Q: The target is an acyltransferase from Bacteroidota, shown as a sequence that may be only one of its domains.
Target sequence: MGGVNIKCPKKTFIGEDVIFDTNYPEDIVIEEGVRLTVGVRIVTHFMNPKTGSYDRGQVHVGKGAYIGMGTMVVKPVTIGEGAIVGAGAIVTKDIPSNEVWAGNPARFIRKR
Starting binder, a 76-residue minibinder: MTDEEIIKHEKKSMKAIRKIEKSGKWNKKSEELYSVANAAAVDELDKPDEYFEILFKAVEKDLSVDELIELLNELQ

Modelled complex:
Amino acid sequence: MGGVNIKCPKKTFIGEDVIFDTNYPEDIVIEEGVRLTVGVRIVTHFMNPKTGSYDRGQVHVGKGAYIGMGTMVVKPVTIGEGAIVGAGAIVTKDIPSNEVWAGNPARFIRKR
Amino acid sequence: MTDEEIIKHEKKSMKAIRKIEKSGKWNKKSEELYSVANAAAVDELDKPDEYFEILFKAVEKDLSVDELIELLNELQ
Repeated sequence: MGGVNIKCPKKTFIGEDVIFDTNYPEDIVIEEGVRLTVGVRIVTHFMNPKTGSYDRGQVHVGKGAYIGMGTMVVKPVTIGEGAIVGAGAIVTKDIPSNEVWAGNPARFIRKR
Repeated sequence: MTDEEIIKHEKKSMKAIRKIEKSGKWNKKSEELYSVANAAAVDELDKPDEYFEILFKAVEKDLSVDELIELLNELQ
């Protein structure tokens, strides 16, 4: 996990083929109890089309959140505590705690 | 959710994809329907087959994402 800030590795599920696609692994924070399932990709180097340069931004995954298989996080976002993200989702916005989001782009489905 | 439950759900999820692919109906729309049903199934781990059956009907009937969400929320 190359310097990714995983707060409690023993209580974190990291599935097969999870990729932290970043030049700044410290920008990815994974709280305890998080489940990153197979094939999840988290990106923290974001091209700014106005400048042609890469921006930095944090991705924070809150305690106990479940990130479904093959999901890509493609913006700096906070995924709230206990959130569920459906498989294959494309996350472009913050996800509030205890909400279920899915789709491309990920959108609100229901509250837990 | 235990590690074993996560792995079981991943396997069911892959089987659902394969079923839709074999029917010839895997596309951008059905992939989104799949994502929605997958998320709902995680929230209600004791009913995964019911959520996937609703998914398969939604794909067959070419339902909108909003129509699928409504059906899934009624099951809860």
Nobody has measured binding here: the structures, contacts and outcomes are all calculated by a structure prediction model. The first round makes the edit Asp3Glu/Ala39Ile. On the binder's first helix, Asp3 packs against the target's Phe13. On its second helix, Ala39 lightly touches the target's Ile84, Gly86, Val100, Trp101 and Ala102. In which direction does Asp3Glu/Ala39Ile push predicted binding?

A: Downward, and by a large margin in the prediction, so the parent sequence stays as it was. The model finds no trustworthy placement for the edited binder, so there are no new contacts to read. One possible reason is size: Ala39 has five target residues around it, and Ile is much bulkier. Asp3Glu changed at the same time, so the blame can't be assigned firmly.

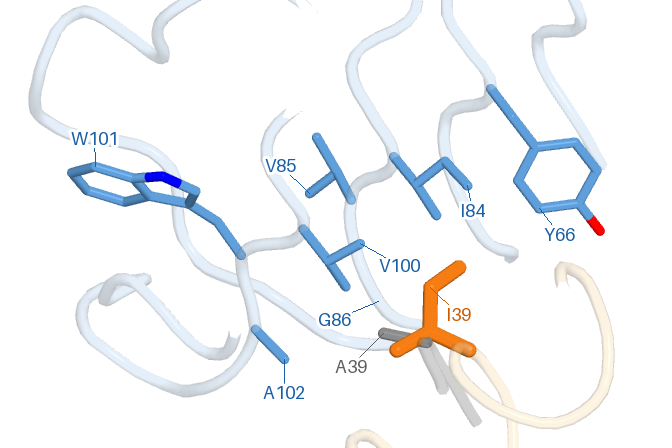
Close-up of Ala39Ile, with the old side chain in gray, the new one in orange and target residues including Ile84, Gly86, Val100, Trp101 and Ala102 in blue. These views use one predicted model apiece and draw its polar contacts as dashes; the text goes by what most predictions agree on, which may be fewer bonds.

Q: The next edit is Glu32Leu/Ala39Tyr, both on helix 2. Glu32 packs on the target's Gly103, and Ala39 has the light contacts already described. I only have budget for variants that improve predicted binding. Does this one qualify?

A: It doesn't; predicted binding goes down sharply, and the parent sequence is kept. Leu32 still packs on Gly103. Tyr39 gains contacts, packing on the target's Val100, Ile109 and Arg110 and hydrogen-bonding to Arg110. Elsewhere, the binder's Met1 loses its contacts with Arg35 and Tyr66, and Asn38 loses its hydrogen bond to the backbone of Ala87. Perhaps the large Tyr side chain is accommodated only at the expense of those other contacts.

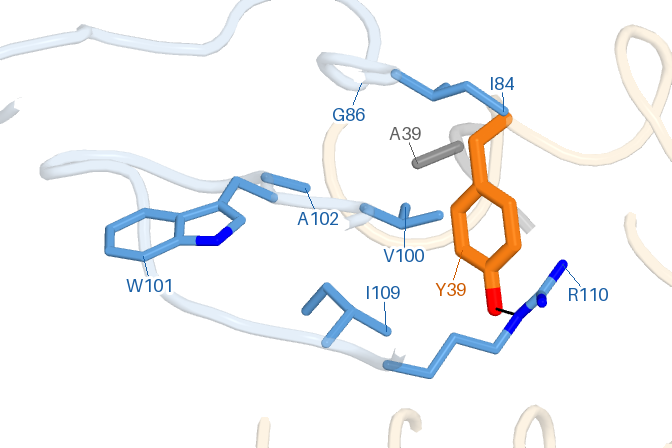
Close-up of Ala39Tyr beside the target's Ile84, Val100, Trp101, Ile109 and Arg110.

Q: Now Val36Trp/Ala40Gln, again on helix 2. Val36 packs on the target's Ala102 and Ile109, while Ala40 only grazes Arg110. May I ask you to tell me whether this variant is predicted to bind the target less or more avidly than the parent sequence?

A: Much less avidly, according to the prediction, so neither edit is carried forward. Trp36 keeps Ile109 but not Ala102, and Gln40 gains a hydrogen bond to Arg110. Glu10 picks up Phe13, and Glu32 forms a salt bridge with Arg107. Against that, the binder's helix 4 loses the contacts of Val65 and Asp66 with Arg107 and of Ile69 with Ile109. The bulk of Trp36 may disturb that neighboring helix, though the two edits were not separated.

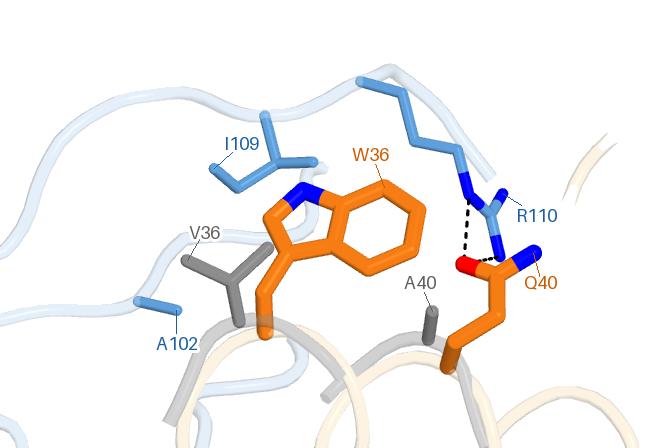
Close-up of Val36Trp and Ala40Gln beside the target's Ala102, Ile109 and Arg110.

Q: The edit is Trp26Thr/Ser35Gln. Trp26 sits in a loop with no steady target contact. Ser35, on helix 2, uses its side chain to hydrogen-bond to the backbones of the target's Ala87 and Gly103. Should this be considered a gain-of-binding variant, going by the prediction?

A: No, it is predicted to lose binding, by a clear but not extreme amount. The parent sequence is unchanged. Gln35 still bonds to the backbone of Gly103, but it swaps Ala87 for Gly88. Thr26 touches nothing steadily, as before. The longer Gln side chain may simply replace Ser35's arrangement with a less favorable one, but Trp26Thr could also contribute.

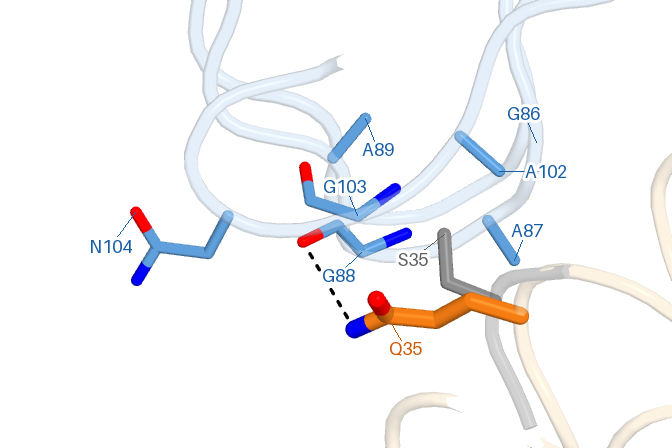
Close-up of Ser35Gln beside the target's Ala87, Gly88, Gly103 and Asn104.

Q: Next comes Tyr34Trp/Ala40Val. On helix 2, Tyr34 packs on the target's Ala87, and Ala40 grazes Arg110. Comment on whether this edit favors or disfavors predicted binding to the target.

A: It favors binding in the prediction, so both changes enter the parent sequence. Trp34 keeps Ala87 and adds Met69, while Val40 now packs on Arg110. Glu32 gains a salt bridge with Arg107, as Asp66 loses its own, and Met1 gives up its backbone hydrogen bond to Arg35. A plausible reason is that the larger side chains cover more of the target, though this round doesn't show which one matters more.

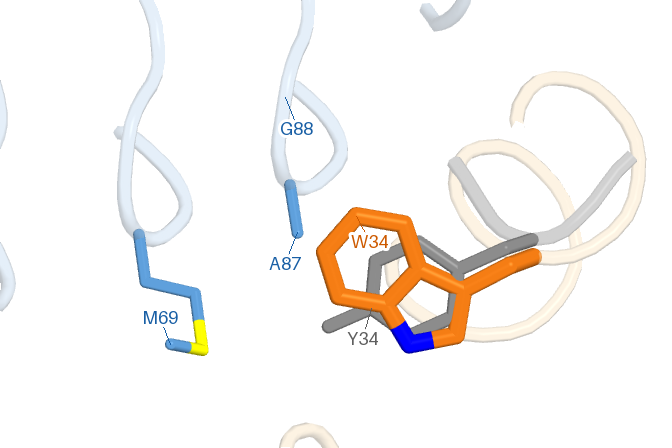
Close-up of Tyr34Trp beside the target's Met69, Ala87 and Gly88.

Q: The edit is Ser35Ile/Val36Ala/Asp43Glu, all on helix 2. Ser35 holds the backbones of Ala87 and Gly103, and Val36 packs on Ile109. Asp43 packs on Ile84 and Arg112 and forms salt bridges with Arg110 and Arg112. Is this variant worth synthesizing if my goal is tighter predicted binding?

A: No, it probably binds far worse, and the parent sequence stands. Ile35 packs on Ala102 but makes no hydrogen bond, Ala36 has no steady target contact, and Glu43 keeps only the salt bridge with Arg110. The likeliest common thread is lost contact at all three positions; the round can't rank them.

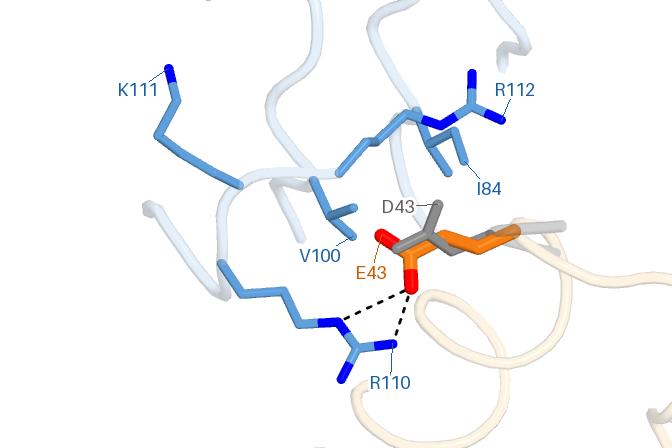
Close-up of Asp43Glu beside the target's Ile84, Val100, Arg110 and Arg112.

Q: What about His9Phe/Val59Ile? His9, on helix 1, grazes the target's Tyr66. Val59, on helix 3, has no steady target contact. In which direction does the edit push predicted binding?

A: Nowhere; the prediction stays put, and the parent sequence is retained. Phe9 grazes Tyr66 just as His9 did, and Ile59 remains out of contact. With the interface essentially unaltered, a flat result is unsurprising.

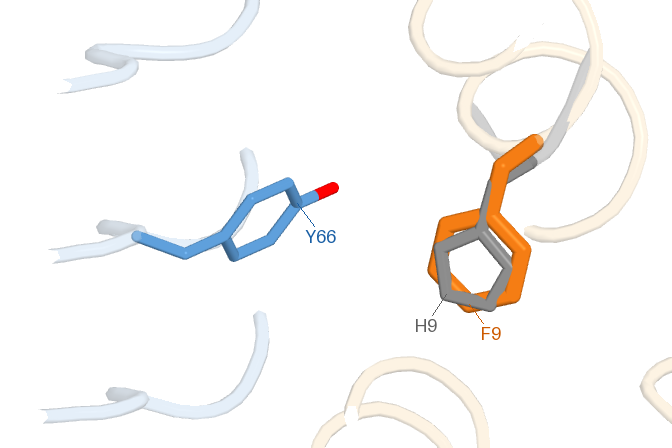
Close-up of His9Phe beside the target's Tyr66.

Q: The next edit is Met14Ile/Asn38Ala. Met14, on helix 1, packs on the target's Met69. Asn38, on helix 2, packs on Ala87 and hydrogen-bonds to its backbone. I only have budget for variants that improve predicted binding. Does this one qualify?

A: It doesn't; predicted binding is flat, so neither change is kept. Ile14 still packs on Met69, one nonpolar side chain standing in for another. Ala38 only grazes Ala87 and has lost the hydrogen bond, while Ile6 gains contact with Tyr66. The Asn38 bond may therefore contribute little, unless another change hides its loss.

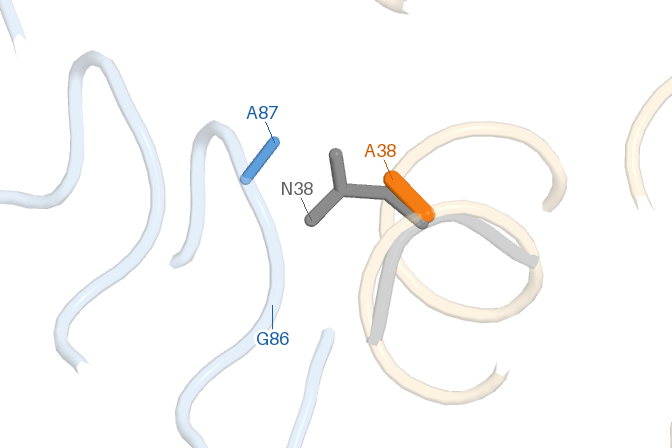
Close-up of Asn38Ala beside the target's Gly86 and Ala87.

Q: Consider Glu10Gly/Val65Ala/Ile69Val. On helix 1, Glu10 packs on the target's Thr37 and Val38 and hydrogen-bonds to the backbone of Val38. On helix 4, Val65 grazes Arg107 and Ile69 packs on Ile109. Is this variant predicted to bind less or more avidly than the parent sequence?

A: About equally avidly, by the prediction, and the parent sequence remains. Gly10 merely grazes Met69, while Ala65 and Val69 preserve their predecessors' contacts. Asp66 also regains its salt bridge with Arg107. That new charge pairing may compensate for what Glu10 gave up, though the round doesn't test this.

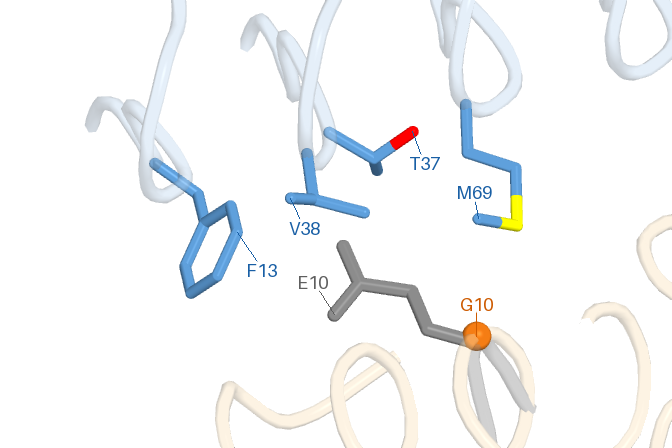
Close-up of Glu10Gly beside the target's Phe13, Thr37, Val38 and Met69.

Q: The edit is Ile6Thr/Met14Lys/Glu44Gln. On helix 1, Ile6 packs on the target's Phe13, Arg35 and Thr37, and Met14 packs on Met69. Glu44 is in a loop without steady target contact. Should this be considered a gain-of-binding variant, going by the prediction?

A: No, binding is predicted to be neutral, and the parent sequence doesn't change. Thr6 keeps Phe13 and Arg35 but drops Thr37. Lys14 still packs on Met69, and Gln44 grazes Arg110. Met1 regains its backbone hydrogen bond to Arg35, Asp3 forms a salt bridge with that same Arg, and His9 packs on Tyr66. These gains may balance the smaller reach of Thr6.

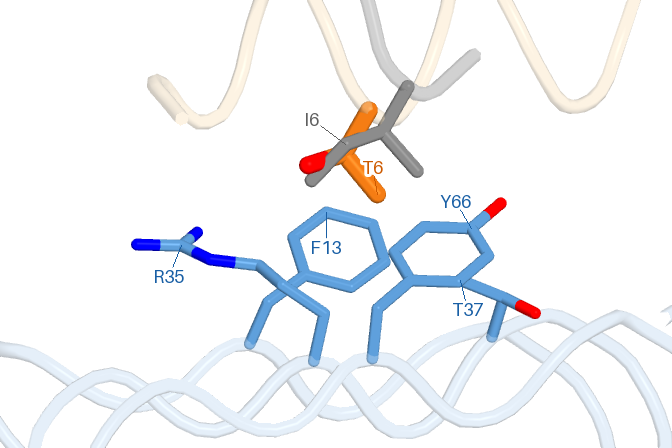
Close-up of Ile6Thr beside the target's Phe13, Arg35, Thr37 and Tyr66.

Q: Now Trp34Tyr/Ser35Gln on helix 2. In the parent sequence, Trp34 packs on the target's Met69 and Ala87, and Ser35 bonds to the backbones of Ala87 and Gly103. Does the edit favor or disfavor predicted binding?

A: It disfavors binding in the prediction, plainly though not drastically, and is not carried forward. Tyr34 keeps Ala87 but loses Met69. Gln35 bonds only to the backbone of Gly88. Both positions lose a contact, which probably explains the drop, but their shares can't be told apart.

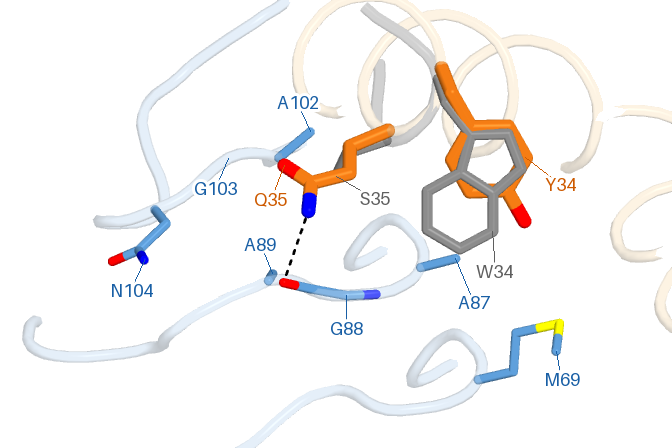
Close-up of Trp34Tyr and Ser35Gln beside the target's Met69, Ala87, Gly88 and Gly103.

Q: Next, Ser13Arg/Val42Gln/Asp43Tyr. Ser13, on helix 1, grazes the target's Met69. On helix 2, Val42 packs on Tyr66 and Ile84, and Asp43 forms salt bridges with Arg110 and Arg112. Is this variant worth synthesizing if my goal is tighter predicted binding?

A: No, it probably binds much worse, so the parent sequence is kept. No reliable placement emerges, and the new contacts are unknown. Removing Asp43's negative charge opposite two positively charged Arg residues is one plausible cause, but the other two edits may share it.

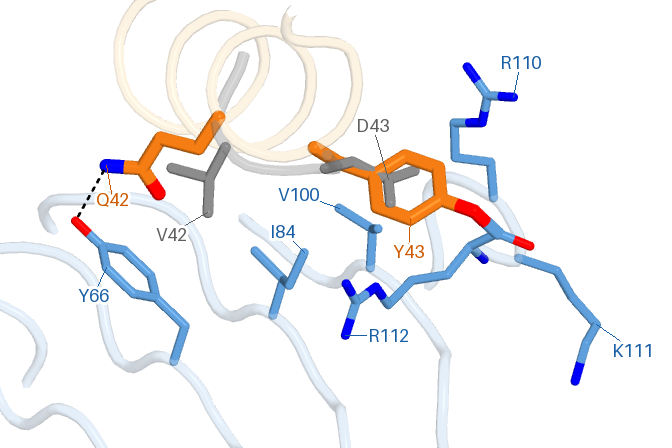
Close-up of Val42Gln and Asp43Tyr beside the target's Tyr66, Ile84, Arg110 and Arg112.

Q: The edit is Ile6Leu/Ala39Leu. Ile6 packs on the target's Phe13, Arg35 and Thr37, and Ala39 lightly touches Ile84, Gly86, Val100, Trp101 and Ala102. In which direction does it push predicted binding?

A: Downward, with a large predicted loss; the parent sequence is unaffected. Again the model gives no dependable placement, so the contacts can't explain the result. Added bulk at position 39 is a reasonable suspect, since Ile and Tyr there also came with large losses, but Ile6Leu isn't cleared.

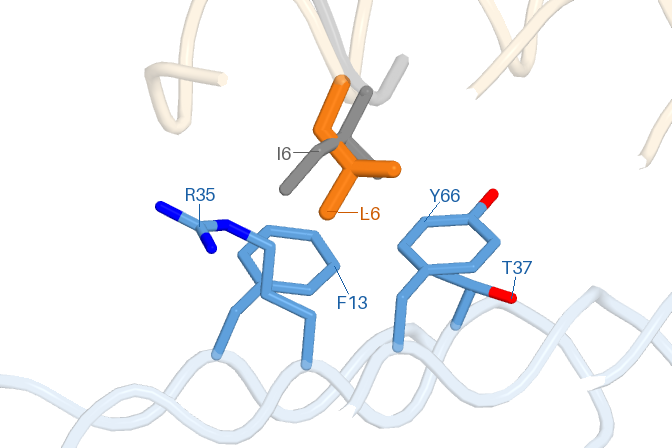
Close-up of Ile6Leu beside the target's Phe13, Arg35, Thr37 and Tyr66.

Q: What of Glu32Ile/Ser35Glu on helix 2? Glu32 has a salt bridge with the target's Arg107, and Ser35 bonds to the backbones of Ala87 and Gly103. I only have budget for variants that improve predicted binding. Does it qualify?

A: It doesn't; predicted binding falls heavily, and the parent sequence stays. Ile32 has no steady target contact. Glu35 only grazes its surroundings, with neither of Ser35's hydrogen bonds, although Met1 regains its backbone bond to Arg35. The larger, charged Glu side chain may suit this spot poorly, but Glu32Ile is a possible contributor.

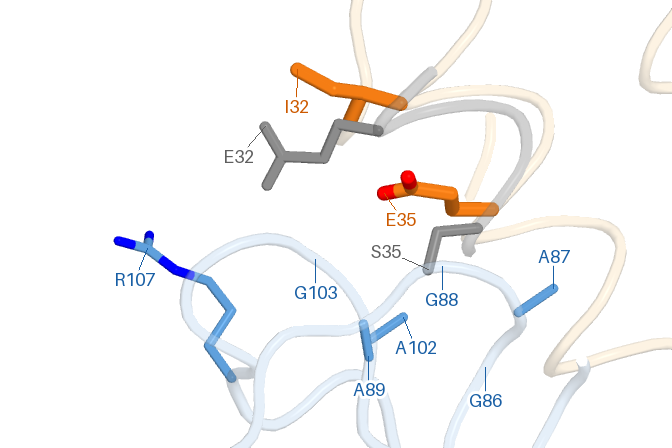
Close-up of Glu32Ile and Ser35Glu beside the target's Ala87, Gly88, Gly103 and Arg107.

Q: Then Ser35Thr/Glu44Trp. Ser35 has its two backbone partners, Ala87 and Gly103, and Glu44 has no steady target contact. Is this variant predicted to bind less or more avidly than the parent sequence?

A: Far less avidly, the prediction says, and neither edit is adopted. Thr35 keeps the bond to Ala87's backbone and packs on Gly86 and Ala102, but loses the bond to Gly103. Trp44 grazes Arg110, while Asp43 no longer packs on Ile84 or Arg112. Thr is only slightly larger than Ser, yet that may be enough to upset the fit; Trp44 is a second candidate.

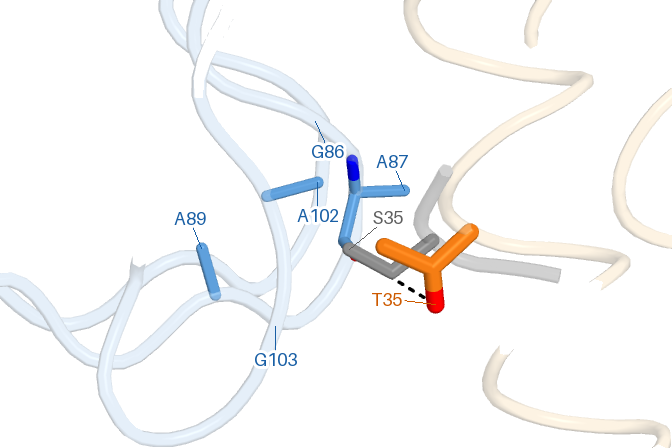
Close-up of Ser35Thr beside the target's Gly86, Ala87, Ala102 and Gly103.

Q: The edit is Ile6Thr/Glu32Gln. Ile6 packs on the target's Phe13, Arg35 and Thr37, and Glu32 has its salt bridge with Arg107. Should this be considered a gain-of-binding variant, going by the prediction?

A: Yes, it is predicted to gain binding, and both changes join the parent sequence. Thr6 packs only on Phe13. Gln32 gives up the salt bridge, packs on Gly103 and Asn104, and hydrogen-bonds to Asn104's backbone. Met1 and Asp3 both engage Arg35, and Glu10 reaches Phe13. Since Ile6Thr was part of an earlier neutral set, Gln32's polar contacts may be the larger help, but that isn't isolated.

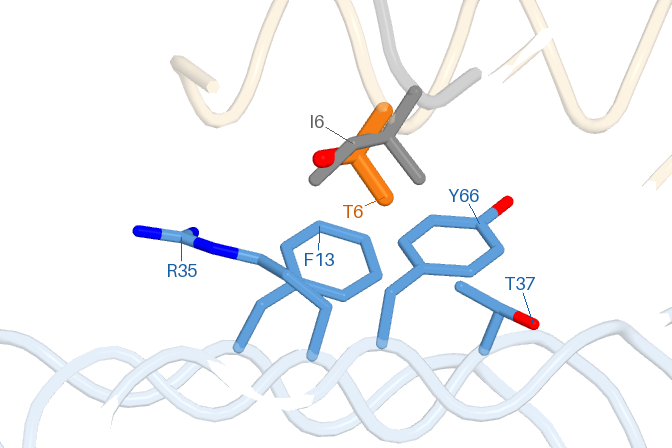
Close-up of Ile6Thr beside the target's Phe13, Arg35, Thr37 and Tyr66.

Q: Next is Ser35Thr/Gln76Lys. Ser35 still bonds to the backbones of Ala87 and Gly103, and Gln76, in the C-terminal loop, grazes the target's Arg110. Does the edit favor or disfavor predicted binding?

A: It strongly disfavors binding in the prediction, so the parent sequence holds. Thr35 keeps Ala87 and packs on Ala102, but again loses Gly103. Lys76 puts a positive charge near Arg110, which should repel it. Ser13 loses Met69, and Gln32 loses its packing on Gly103. Either edit could be responsible.

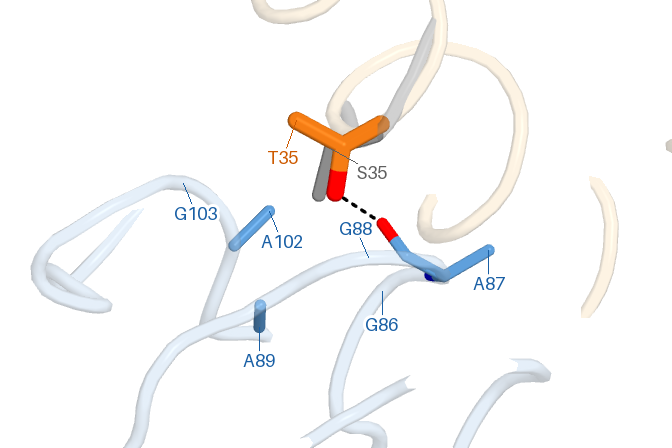
Close-up of Ser35Thr beside the target's Ala87, Gly88, Ala102 and Gly103.

Q: The edit is Glu10Met/Asn38Asp/Glu44Asp. Glu10 packs on the target's Phe13, Thr37 and Val38 and bonds to Val38's backbone. Asn38 packs on Ala87 and bonds to its backbone, and Glu44 now has a salt bridge with Arg110. Is this variant worth synthesizing if my goal is tighter predicted binding?

A: Yes, likely worth it: binding is predicted to improve, and all three changes are carried forward. Met10 keeps its three packing partners and adds Met69, at the cost of the hydrogen bond. Asp38 retains Asn38's contacts, and Asp44 has no steady one. Asp43 reaches Val100, while Met1 loses its bond to Arg35. Met10's nonpolar side chain probably suits Phe13, Val38 and Met69, but the three edits were only tested together.

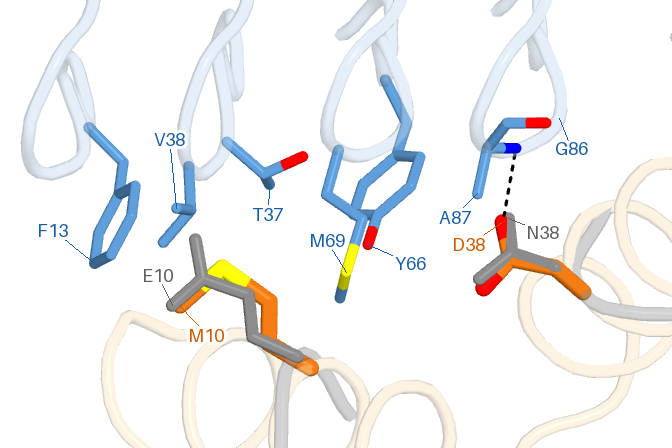
Close-up of Glu10Met and Asn38Asp beside the target's Phe13, Val38, Met69 and Ala87.

Q: Which sequence is the overall best?

A: The one from this last round. It carries Ile6Thr, Glu10Met, Glu32Gln, Tyr34Trp, Asn38Asp, Ala40Val and Glu44Asp, and is predicted to bind far better than the starting binder.
Final binder: MTDEETIKHMKKSMKAIRKIEKSGKWNKKSEQLWSVADAVAVDDLDKPDEYFEILFKAVEKDLSVDELIELLNELQ

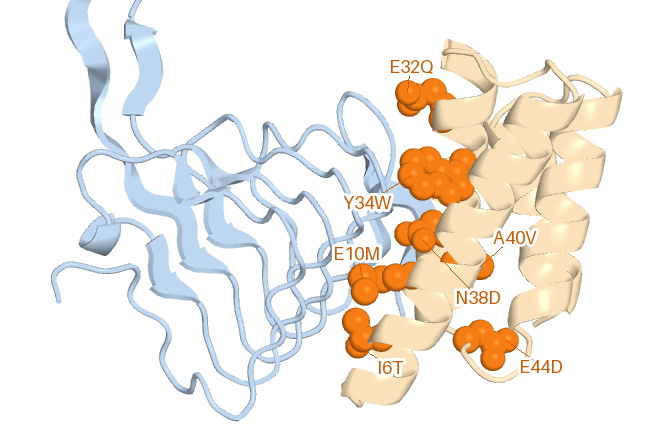
The whole final complex, with the target in pale blue, the binder in pale orange and the side chains that differ from the start as orange spheres.

Q: So what does this target want from a binder?

A: The predictions favor a second helix that carries the center of the interface. Position 35 wants Ser, small and able to hydrogen-bond to the backbones of the target's Ala87 and Gly103. Gln, Ile, Glu and Thr all came with predicted losses, and none kept both bonds. Position 39 appears to want something as small as Ala, since Ile, Tyr and Leu each accompanied a large loss. Position 34 favors a broad aromatic, with Trp reaching both Met69 and Ala87.

Position 43 is best left as Asp, facing Arg110 and Arg112, and Val suits positions 36 and 42, beside Ile109 and beside Tyr66 and Ile84. The replacements there failed only in company, so those lessons are less certain. At position 32, polar Gln appears in a winning pair, whereas Leu and Ile appear in losing ones.

The first helix is more forgiving. Position 10 did well with nonpolar Met near Phe13, Val38 and Met69, though Gly was neutral in its set. Position 6 accepts Thr, and position 14 tolerates Met, Ile or Lys against Met69.

What to avoid, on these predictions, is bulk at positions 35 and 39, and probably added positive charge near the target's Arg110. Because every round combined edits, single changes at these positions would be the most informative next test.